Target, a putative quinol monooxygenase from Actinomycetes, possibly one domain of a longer protein: MPELAIWATLKVLPGQQEAAEKFFAFSREVLDSEPGTTSFFAVKIDDETYGIFDTFTDEEALKAHIDGPSGKEAVAGRVGTIFVGPPVITNSVVIERGSEGLRS
Starting binder, an antibody Fv with heavy chain (H:) and light chain (L:): VH: QVQLQESGPGLVAPSQSLSITCTVSGFLMLFYILNWVRQPPGKGLEWLGMIDIDGNASYNSALKSRLSISKDNSKSQVFLKMNSLHTDDTARYYCARLYDASLDYWGQGTTVTVSS VL: DIVLTQSPASLSASVGETVTITCRASGNAENYLAWYQQKQGKSPQLLVYYASKLADGVPSRFSGSGSGTQYSLKINSLQPDDFGSYYCQHVYKNILTFGGGTKLEIK

Modelled complex:
């Protein structure tokens, strides 16, 4: 079964970069309860835009994450306070993955 | 089903402190910003403050020196404390959940009367 | 902090009429604008969010519109159950504010 991924882009209100980064750190902690989520990367693209790259074991894991407590609903709870609006999400399939610690 | 319920003292003397508890169910409070709102008899709605995941609270600037909002995620409870009460603090006190930049669920509210 | 000014403060209307309530923001509210209905003795209930989106279960005779600093709530074909108070609300970052309210009374 191919590993699945999402690319999510989130716009952040001016001056709310630290709040957004705390939210992403909290999201990382919640992932301990989501065994089907296999990787999580939160990246800063610029002062207004952050990206999230998640990988999942299968479609059920992907749906559980998006619909779960750290996904779409958690972002909706912070629209107007941290985020400009809902995330822009693109689904994808992992075709190649490096091992953890590939670089020393 | 989402529910919020306020519990407070009812009657409080001036100069004392007010403590109100909001107990929530039907959602994981940990992931939502919770708000306190009050309404004096016959008057409009007044926002008091909000509290987020990390326990950081923000307050109505006119009342900030007298307010404290905290929470206990393990008990699904949010707390409002207001010091140095005046008779003008008589109101119905609500807690409400923020979602999509709006307060989508409200408690029934609890009435607090400040009188000697 | 954005200040919200509602008008009118009170309004009398008959069943079947169409009414409009306005909410003016002191700065660009960026469509983070919601409307609430409060019937006497009850908690407020969300009607509209994002300026124009109806909350679940709200009849289509309610509509929100506006942008920038000017927002409106329109109630078509007023029903007996629509009488009560209406509030607009704005949130931005860590501050939430309400308008002063509009009392809608039966004529």

Residues are numbered sequentially along each chain shown. Binder residues carry the prefix H: or L:, and residues without a prefix belong to the target. Nothing here has been measured: poses and binding outcomes alike are computed.

The site joins two helical stretches to the loops beside them. One helix offers Lys22, Phe23, Phe26 and Val30; the other runs from Lys72 to Arg78 and includes Glu73. Around them lie Leu13, Pro14 and Gln16, then Pro69, then the stretch from Val79 to Val84. The site is therefore greasy, with a few charges at Lys22, Glu73 and Arg78.

In the starting pose, the first two heavy-chain loops cover the phenylalanines and Pro69, while H:Asp52 and H:Asp54 form salt bridges with Arg78 and Lys22. The third heavy loop lies along Glu73, Ala76 and Val79. The light chain holds the Leu13 side through L:Tyr32, L:Tyr92 and L:Lys93. Each candidate below is compared with the incumbent, the best design so far.

Under threonine in place of H:Leu98, predicted affinity for the target goes down sharply, and the incumbent stays. H:Leu98 sits in the third heavy loop and makes only slight contact with Gly77 and Thr81. The model cannot place the threonine reliably. A likely reason is that this spot prefers a greasy side chain to a smaller, more polar one.

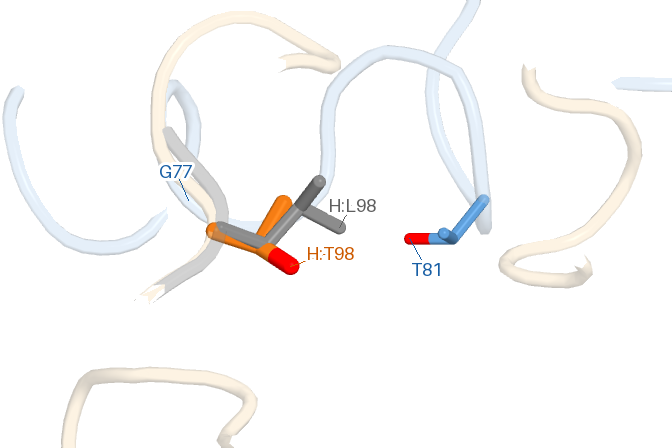
Threonine in place of H:Leu98, laid onto the earlier pose near Gly77 and Thr81, with the old side chain gray, the new one orange and the target's residues blue. These views use one predicted model apiece and draw its polar contacts as dashes; the discussion ignores those that don't recur across predictions.

Binder with asparagine in place of H:Leu98 and glutamine in place of L:Tyr32: a far weaker predicted hit than the incumbent, which stays. L:Tyr32, in the first light loop, packs against Leu13 and Gly80, and its side chain hydrogen-bonds to the backbone of Val84. Neither new side chain is placed with confidence. Glutamine lacks the aromatic ring, which may matter, but the pair cannot be separated here.

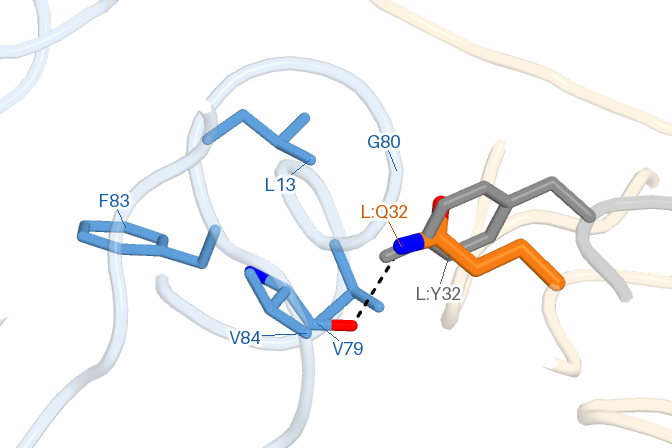
Glutamine in place of L:Tyr32, beside Leu13, Val79, Gly80, Phe83 and Val84.

Note on lysine in place of H:Leu98: predicted binding goes down by a large margin, and the incumbent stays. The leucine's light touch on Gly77 and Thr81 gives way to a side chain with no dependable position. Lysine is long enough to reach, so length is not the obvious problem; its charge probably suits this spot poorly.

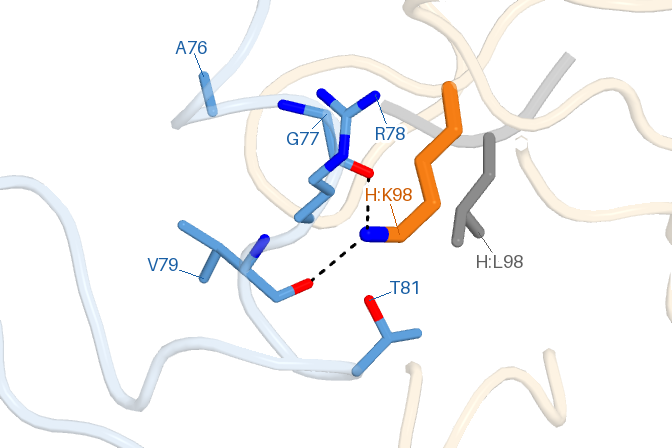
Lysine in place of H:Leu98, near Ala76, Gly77, Arg78, Val79 and Thr81.

Entry note: the variant with isoleucine in place of H:Asp100 is predicted to bind the target more tightly than the incumbent, and it becomes the new one. This residue, also in the third heavy loop, pairs with Ala76 backbone to backbone. That bond survives the change, and the isoleucine side chain adds packing against Ala76. Greasy contact with an alanine plausibly accounts for the gain.

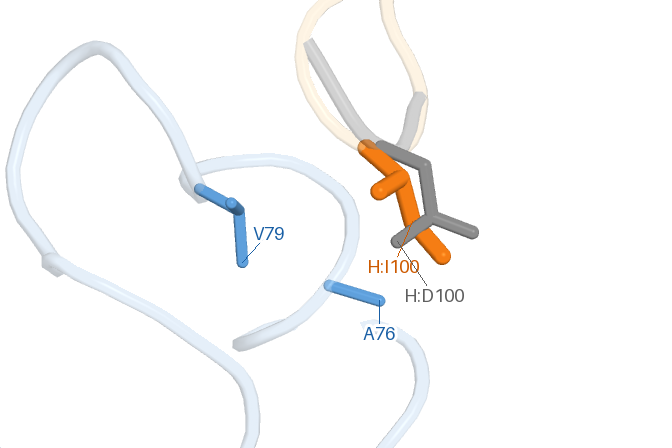
Isoleucine in place of H:Asp100, facing Ala76 and Val79.

It is the variant with tryptophan in place of L:Tyr32 whose binding is assessed here, and that binding is predicted to be far weaker than the incumbent's, which stays. The tyrosine's packing on Leu13 and Gly80 and its hydrogen bond to the backbone of Val84 are replaced by a side chain the model cannot settle. Tryptophan keeps an aromatic character but is bulkier and lacks tyrosine's hydroxyl, so ring character alone seems insufficient.

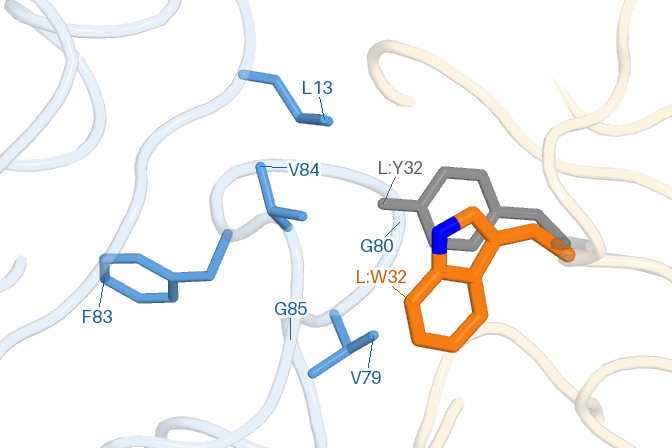
Tryptophan in place of L:Tyr32, laid onto the earlier pose among Leu13, Val79, Gly80, Phe83, Val84 and Gly85.

Under asparagine in place of L:Tyr92, predicted affinity for the target goes down sharply, and the incumbent stays. L:Tyr92, in the third light loop, packs against Leu13. The asparagine loses that contact and only grazes Gly80. A small polar side chain is probably a poor partner for a leucine.

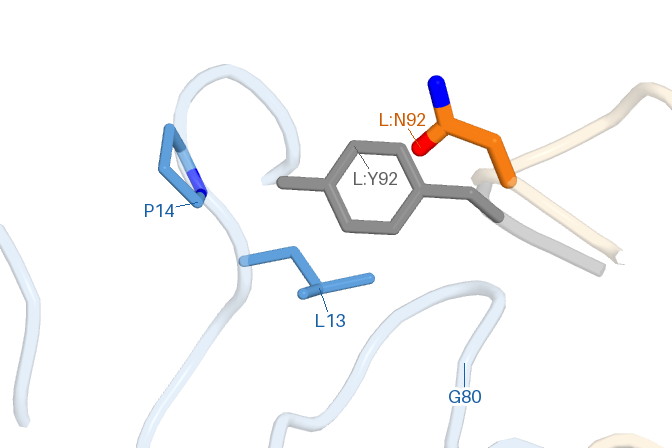
Asparagine in place of L:Tyr92, near Leu13, Pro14 and Gly80.

Binder with asparagine in place of H:Tyr32: a stronger predicted hit than the incumbent, and the change is carried forward. In the incumbent's pose this first-loop tyrosine has only faint contact with Glu73 and Arg78, and the asparagine has still less, grazing Arg78 alone. The differences appear nearby: H:Arg97 now forms a salt bridge with Glu73, H:Phe31 reaches Phe23 and H:Asp54 packs on Lys22, while H:Leu30 leaves Phe26 and H:Tyr99 loses a hydrogen bond to Glu73. The new pairing of opposite charges is the likeliest benefit.

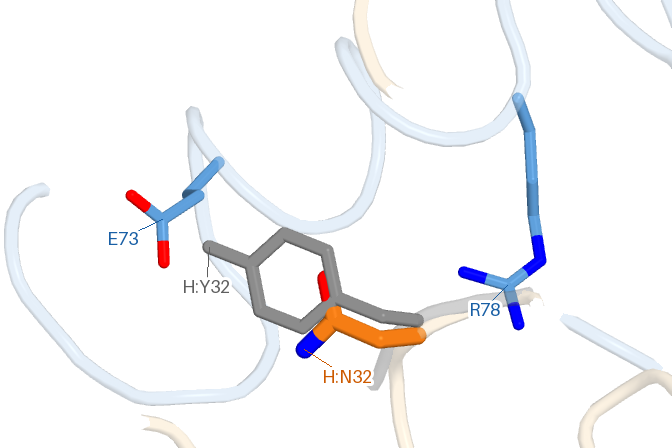
Asparagine in place of H:Tyr32, by Glu73 and Arg78.

Note on valine in place of H:Phe31: predicted binding stays put, and the incumbent is kept. H:Phe31 packs widely, on Phe23, Phe26, Ser27, Val30, Pro69, Ser70 and Ala74, and its backbone hydrogen-bonds to Arg78. Valine keeps the backbone bond and the packing on Phe26, Pro69 and Ala74. H:Leu30 returns to Phe26, though H:Asp54 no longer packs on Lys22. The retained greasy contacts may be enough to offset the lost ring.

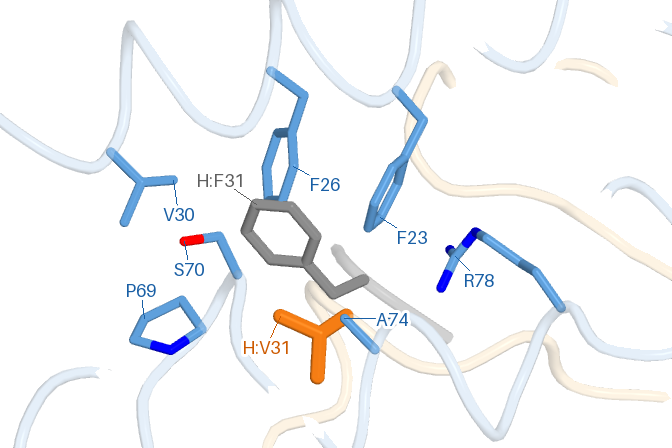
Valine in place of H:Phe31, among Phe23, Phe26, Val30, Pro69, Ser70, Ala74 and Arg78.

Entry note: the variant with isoleucine in place of H:Phe31 and tyrosine in place of H:Ile53 is predicted to bind the target more tightly than the incumbent, and both changes are carried forward. The isoleucine packs on Phe26, Pro69, Glu73 and Ala74 and keeps the backbone bond to Arg78. In the second heavy loop, residue 53 goes from touching Phe26 to packing on both Phe23 and Phe26. H:Asp54 meanwhile loses its salt bridge with Lys22. An added aromatic ring beside two phenylalanines is a plausible source of the gain, but the changes come together and the credit stays shared.

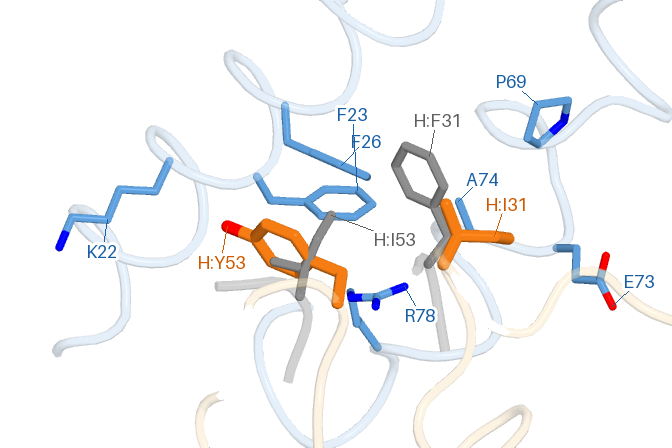
Isoleucine in place of H:Phe31 and tyrosine in place of H:Ile53, around Lys22, Phe23, Phe26, Pro69, Glu73, Ala74 and Arg78.

It is the variant with glycine in place of H:Asp52 whose binding is assessed here, and that binding is predicted to be far weaker than the incumbent's, which stays. H:Asp52, in the second heavy loop, forms a salt bridge with Arg78. Glycine has no side chain to replace it and keeps no steady contact; new packing of H:Ala101 on Val79 does not make up the difference. Losing the negative charge opposite Arg78 is the probable cause.

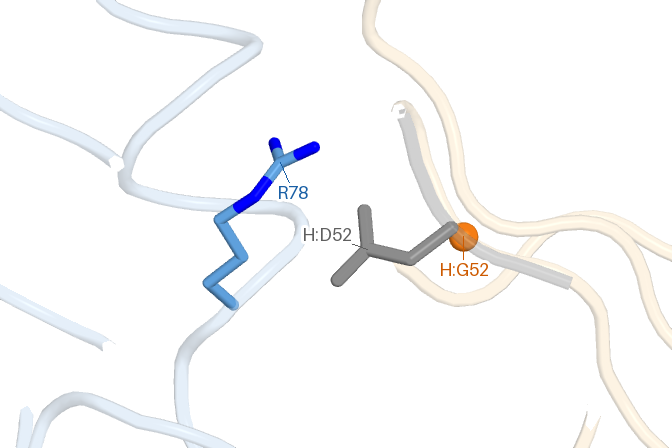
Glycine in place of H:Asp52, opposite Arg78.

Under lysine in place of H:Tyr53, histidine in place of H:Tyr99 and proline in place of L:Tyr32, predicted affinity for the target goes down sharply, and the incumbent stays. The three tyrosines pack on Phe23 and Phe26, on Glu73 and Ala76, and on Leu13, Gly80 and Val84 respectively. None of the replacements is placed reliably. Removing three tyrosines from contact positions at once is likely costly, but the share of each is unknown.

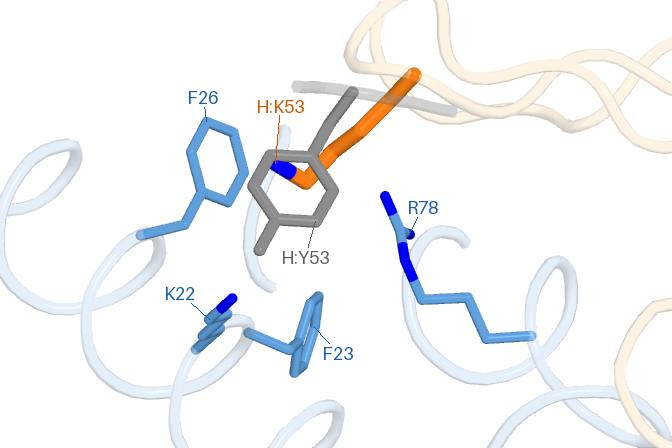
Lysine in place of H:Tyr53, near Lys22, Phe23, Phe26 and Arg78.

Binder with serine in place of H:Asn56 and threonine in place of L:Ile95: a predicted hit comparable to the incumbent, which is kept. These residues, in the second heavy loop and third light loop, have no steady target contact before or after. That absence fits the flat result.

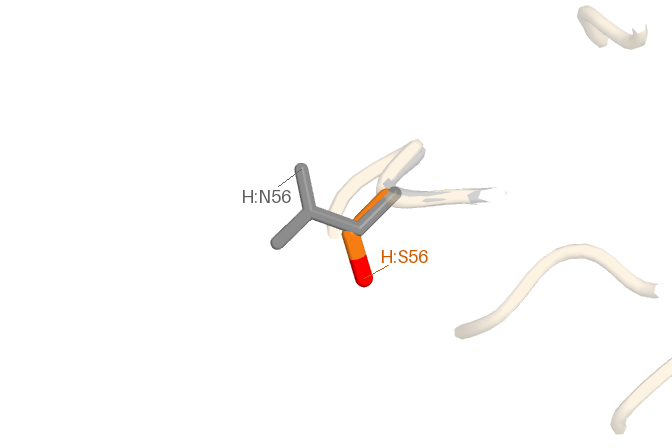
Serine in place of H:Asn56, with no target residue close enough to be drawn.

Note on phenylalanine in place of H:Tyr53 and threonine in place of H:Leu98: predicted binding goes down by a large margin, and the incumbent stays. The phenylalanine still packs on Phe23 and Phe26 and adds Lys22, and H:Asp54 regains its salt bridge there. The threonine packs on Gly77. Elsewhere, H:Tyr99 leaves Glu73, and L:Tyr92 and L:Lys93 both leave Leu13. Threonine at H:98 also fares badly alone, so it is the likelier burden, though phenylalanine at H:53 is never isolated.

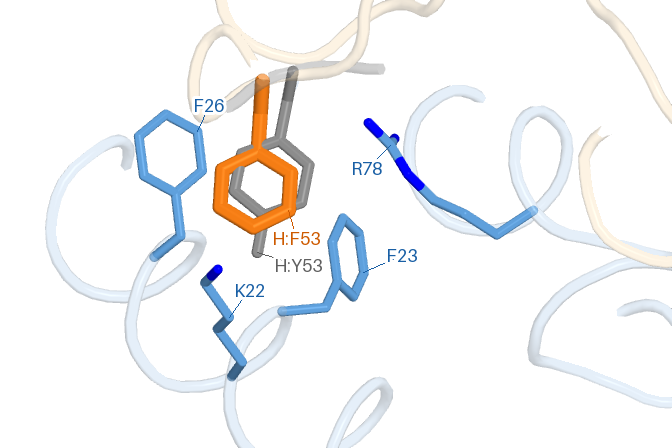
Phenylalanine in place of H:Tyr53, beside Lys22, Phe23, Phe26 and Arg78.

Entry note: the variant with threonine in place of H:Ile33, glutamate in place of L:Tyr32 and serine in place of L:Lys93 is predicted to bind the target far less tightly than the incumbent, which stays. The threonine exchanges packing on Arg78 for a hydrogen bond. The glutamate gives up Leu13, Gly80 and Val84 for a bond to the backbone of Gly85. The serine keeps its backbone pairing with Gly80 and bonds to Gln16, but loses Leu13 and the bond to the backbone of Pro14. Reduced greasy contact around Leu13 may explain the fall; the three changes cannot be ranked.

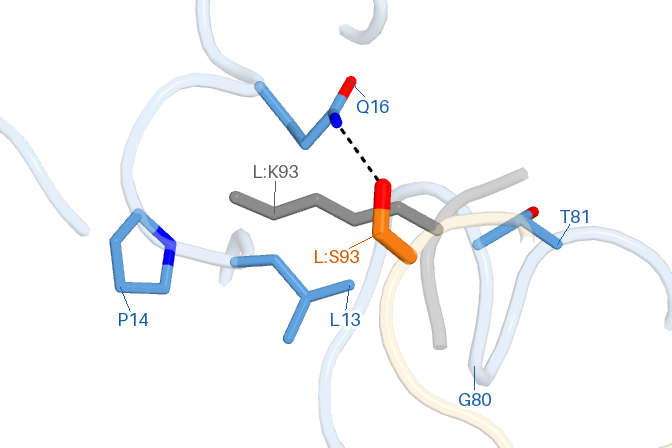
Serine in place of L:Lys93, near Leu13, Pro14, Gln16, Gly80 and Thr81.

It is the variant with phenylalanine in place of H:Leu30, aspartate in place of H:Ile100 and threonine in place of L:Ile95 whose binding is assessed here, and that binding is predicted to be stronger than the incumbent's; all three changes are carried forward. The phenylalanine keeps Phe26 and adds Pro69. The aspartate restores the starting residue, keeping the backbone pairing with Ala76 but losing the side-chain packing. H:Ala101 trades a backbone bond to Val79 for packing on it, and L:Thr95 touches nothing steadily. The wider aromatic contact at H:30 may help, but no change can be credited alone.

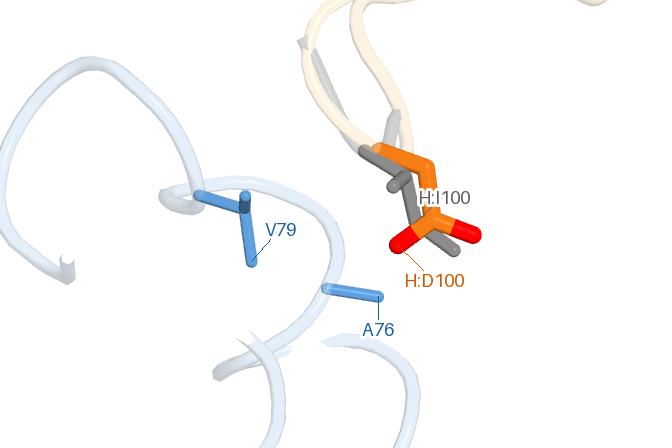
Aspartate in place of H:Ile100, facing Ala76 and Val79.

This last candidate is the overall best, and is predicted to bind far better than the starting design. It differs from the start by H:Phe30, H:Ile31, H:Asn32, H:Tyr53 and L:Thr95. In its pose H:Asn32 packs on and hydrogen-bonds to Glu73, which also keeps its salt bridge with H:Arg97.

Final binder: VH: QVQLQESGPGLVAPSQSLSITCTVSGFLMFINILNWVRQPPGKGLEWLGMIDYDGNASYNSALKSRLSISKDNSKSQVFLKMNSLHTDDTARYYCARLYDASLDYWGQGTTVTVSS VL: DIVLTQSPASLSASVGETVTITCRASGNAENYLAWYQQKQGKSPQLLVYYASKLADGVPSRFSGSGSGTQYSLKINSLQPDDFGSYYCQHVYKNTLTFGGGTKLEIK

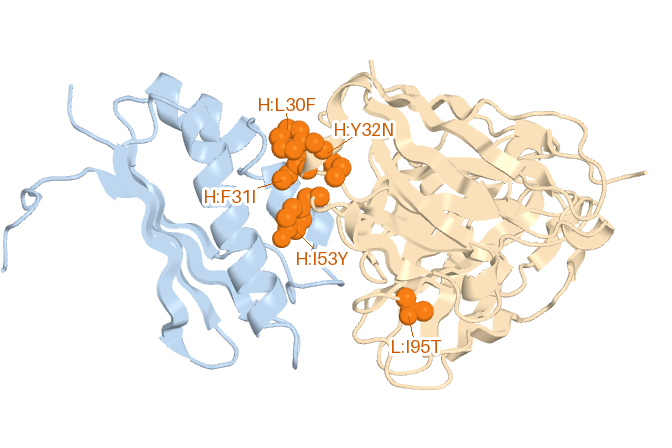
The whole final complex, with the target pale blue, the binder pale orange and the side chains that differ from the start shown as orange spheres.

For the next binder, the predictions favor a greasy, partly aromatic surface over Phe23, Phe26 and Pro69. At H:31, phenylalanine, valine and isoleucine all look workable; phenylalanine at H:30 and tyrosine at H:53 appear in improved designs, though never tested alone. They also favor keeping a negative charge at H:52 for Arg78, and asparagine at H:32 with H:Arg97 free to meet Glu73. The salt bridge from H:Asp54 to Lys22 is a poor guide, since it is lost in a better design and regained in a worse one.

On the light chain, L:Tyr32 and L:Tyr92 are best left as tyrosines, as even tryptophan fails at the first. L:Lys93 deserves caution, having been changed only in company. H:Leu98 should stay greasy: threonine, asparagine and lysine all accompany large predicted losses, despite the leucine's modest contacts. H:100 remains unsettled, because isoleucine helps alone, yet aspartate returns within a better combination. H:56 and L:95 make no steady contact and appear free to vary, at least as serine and threonine.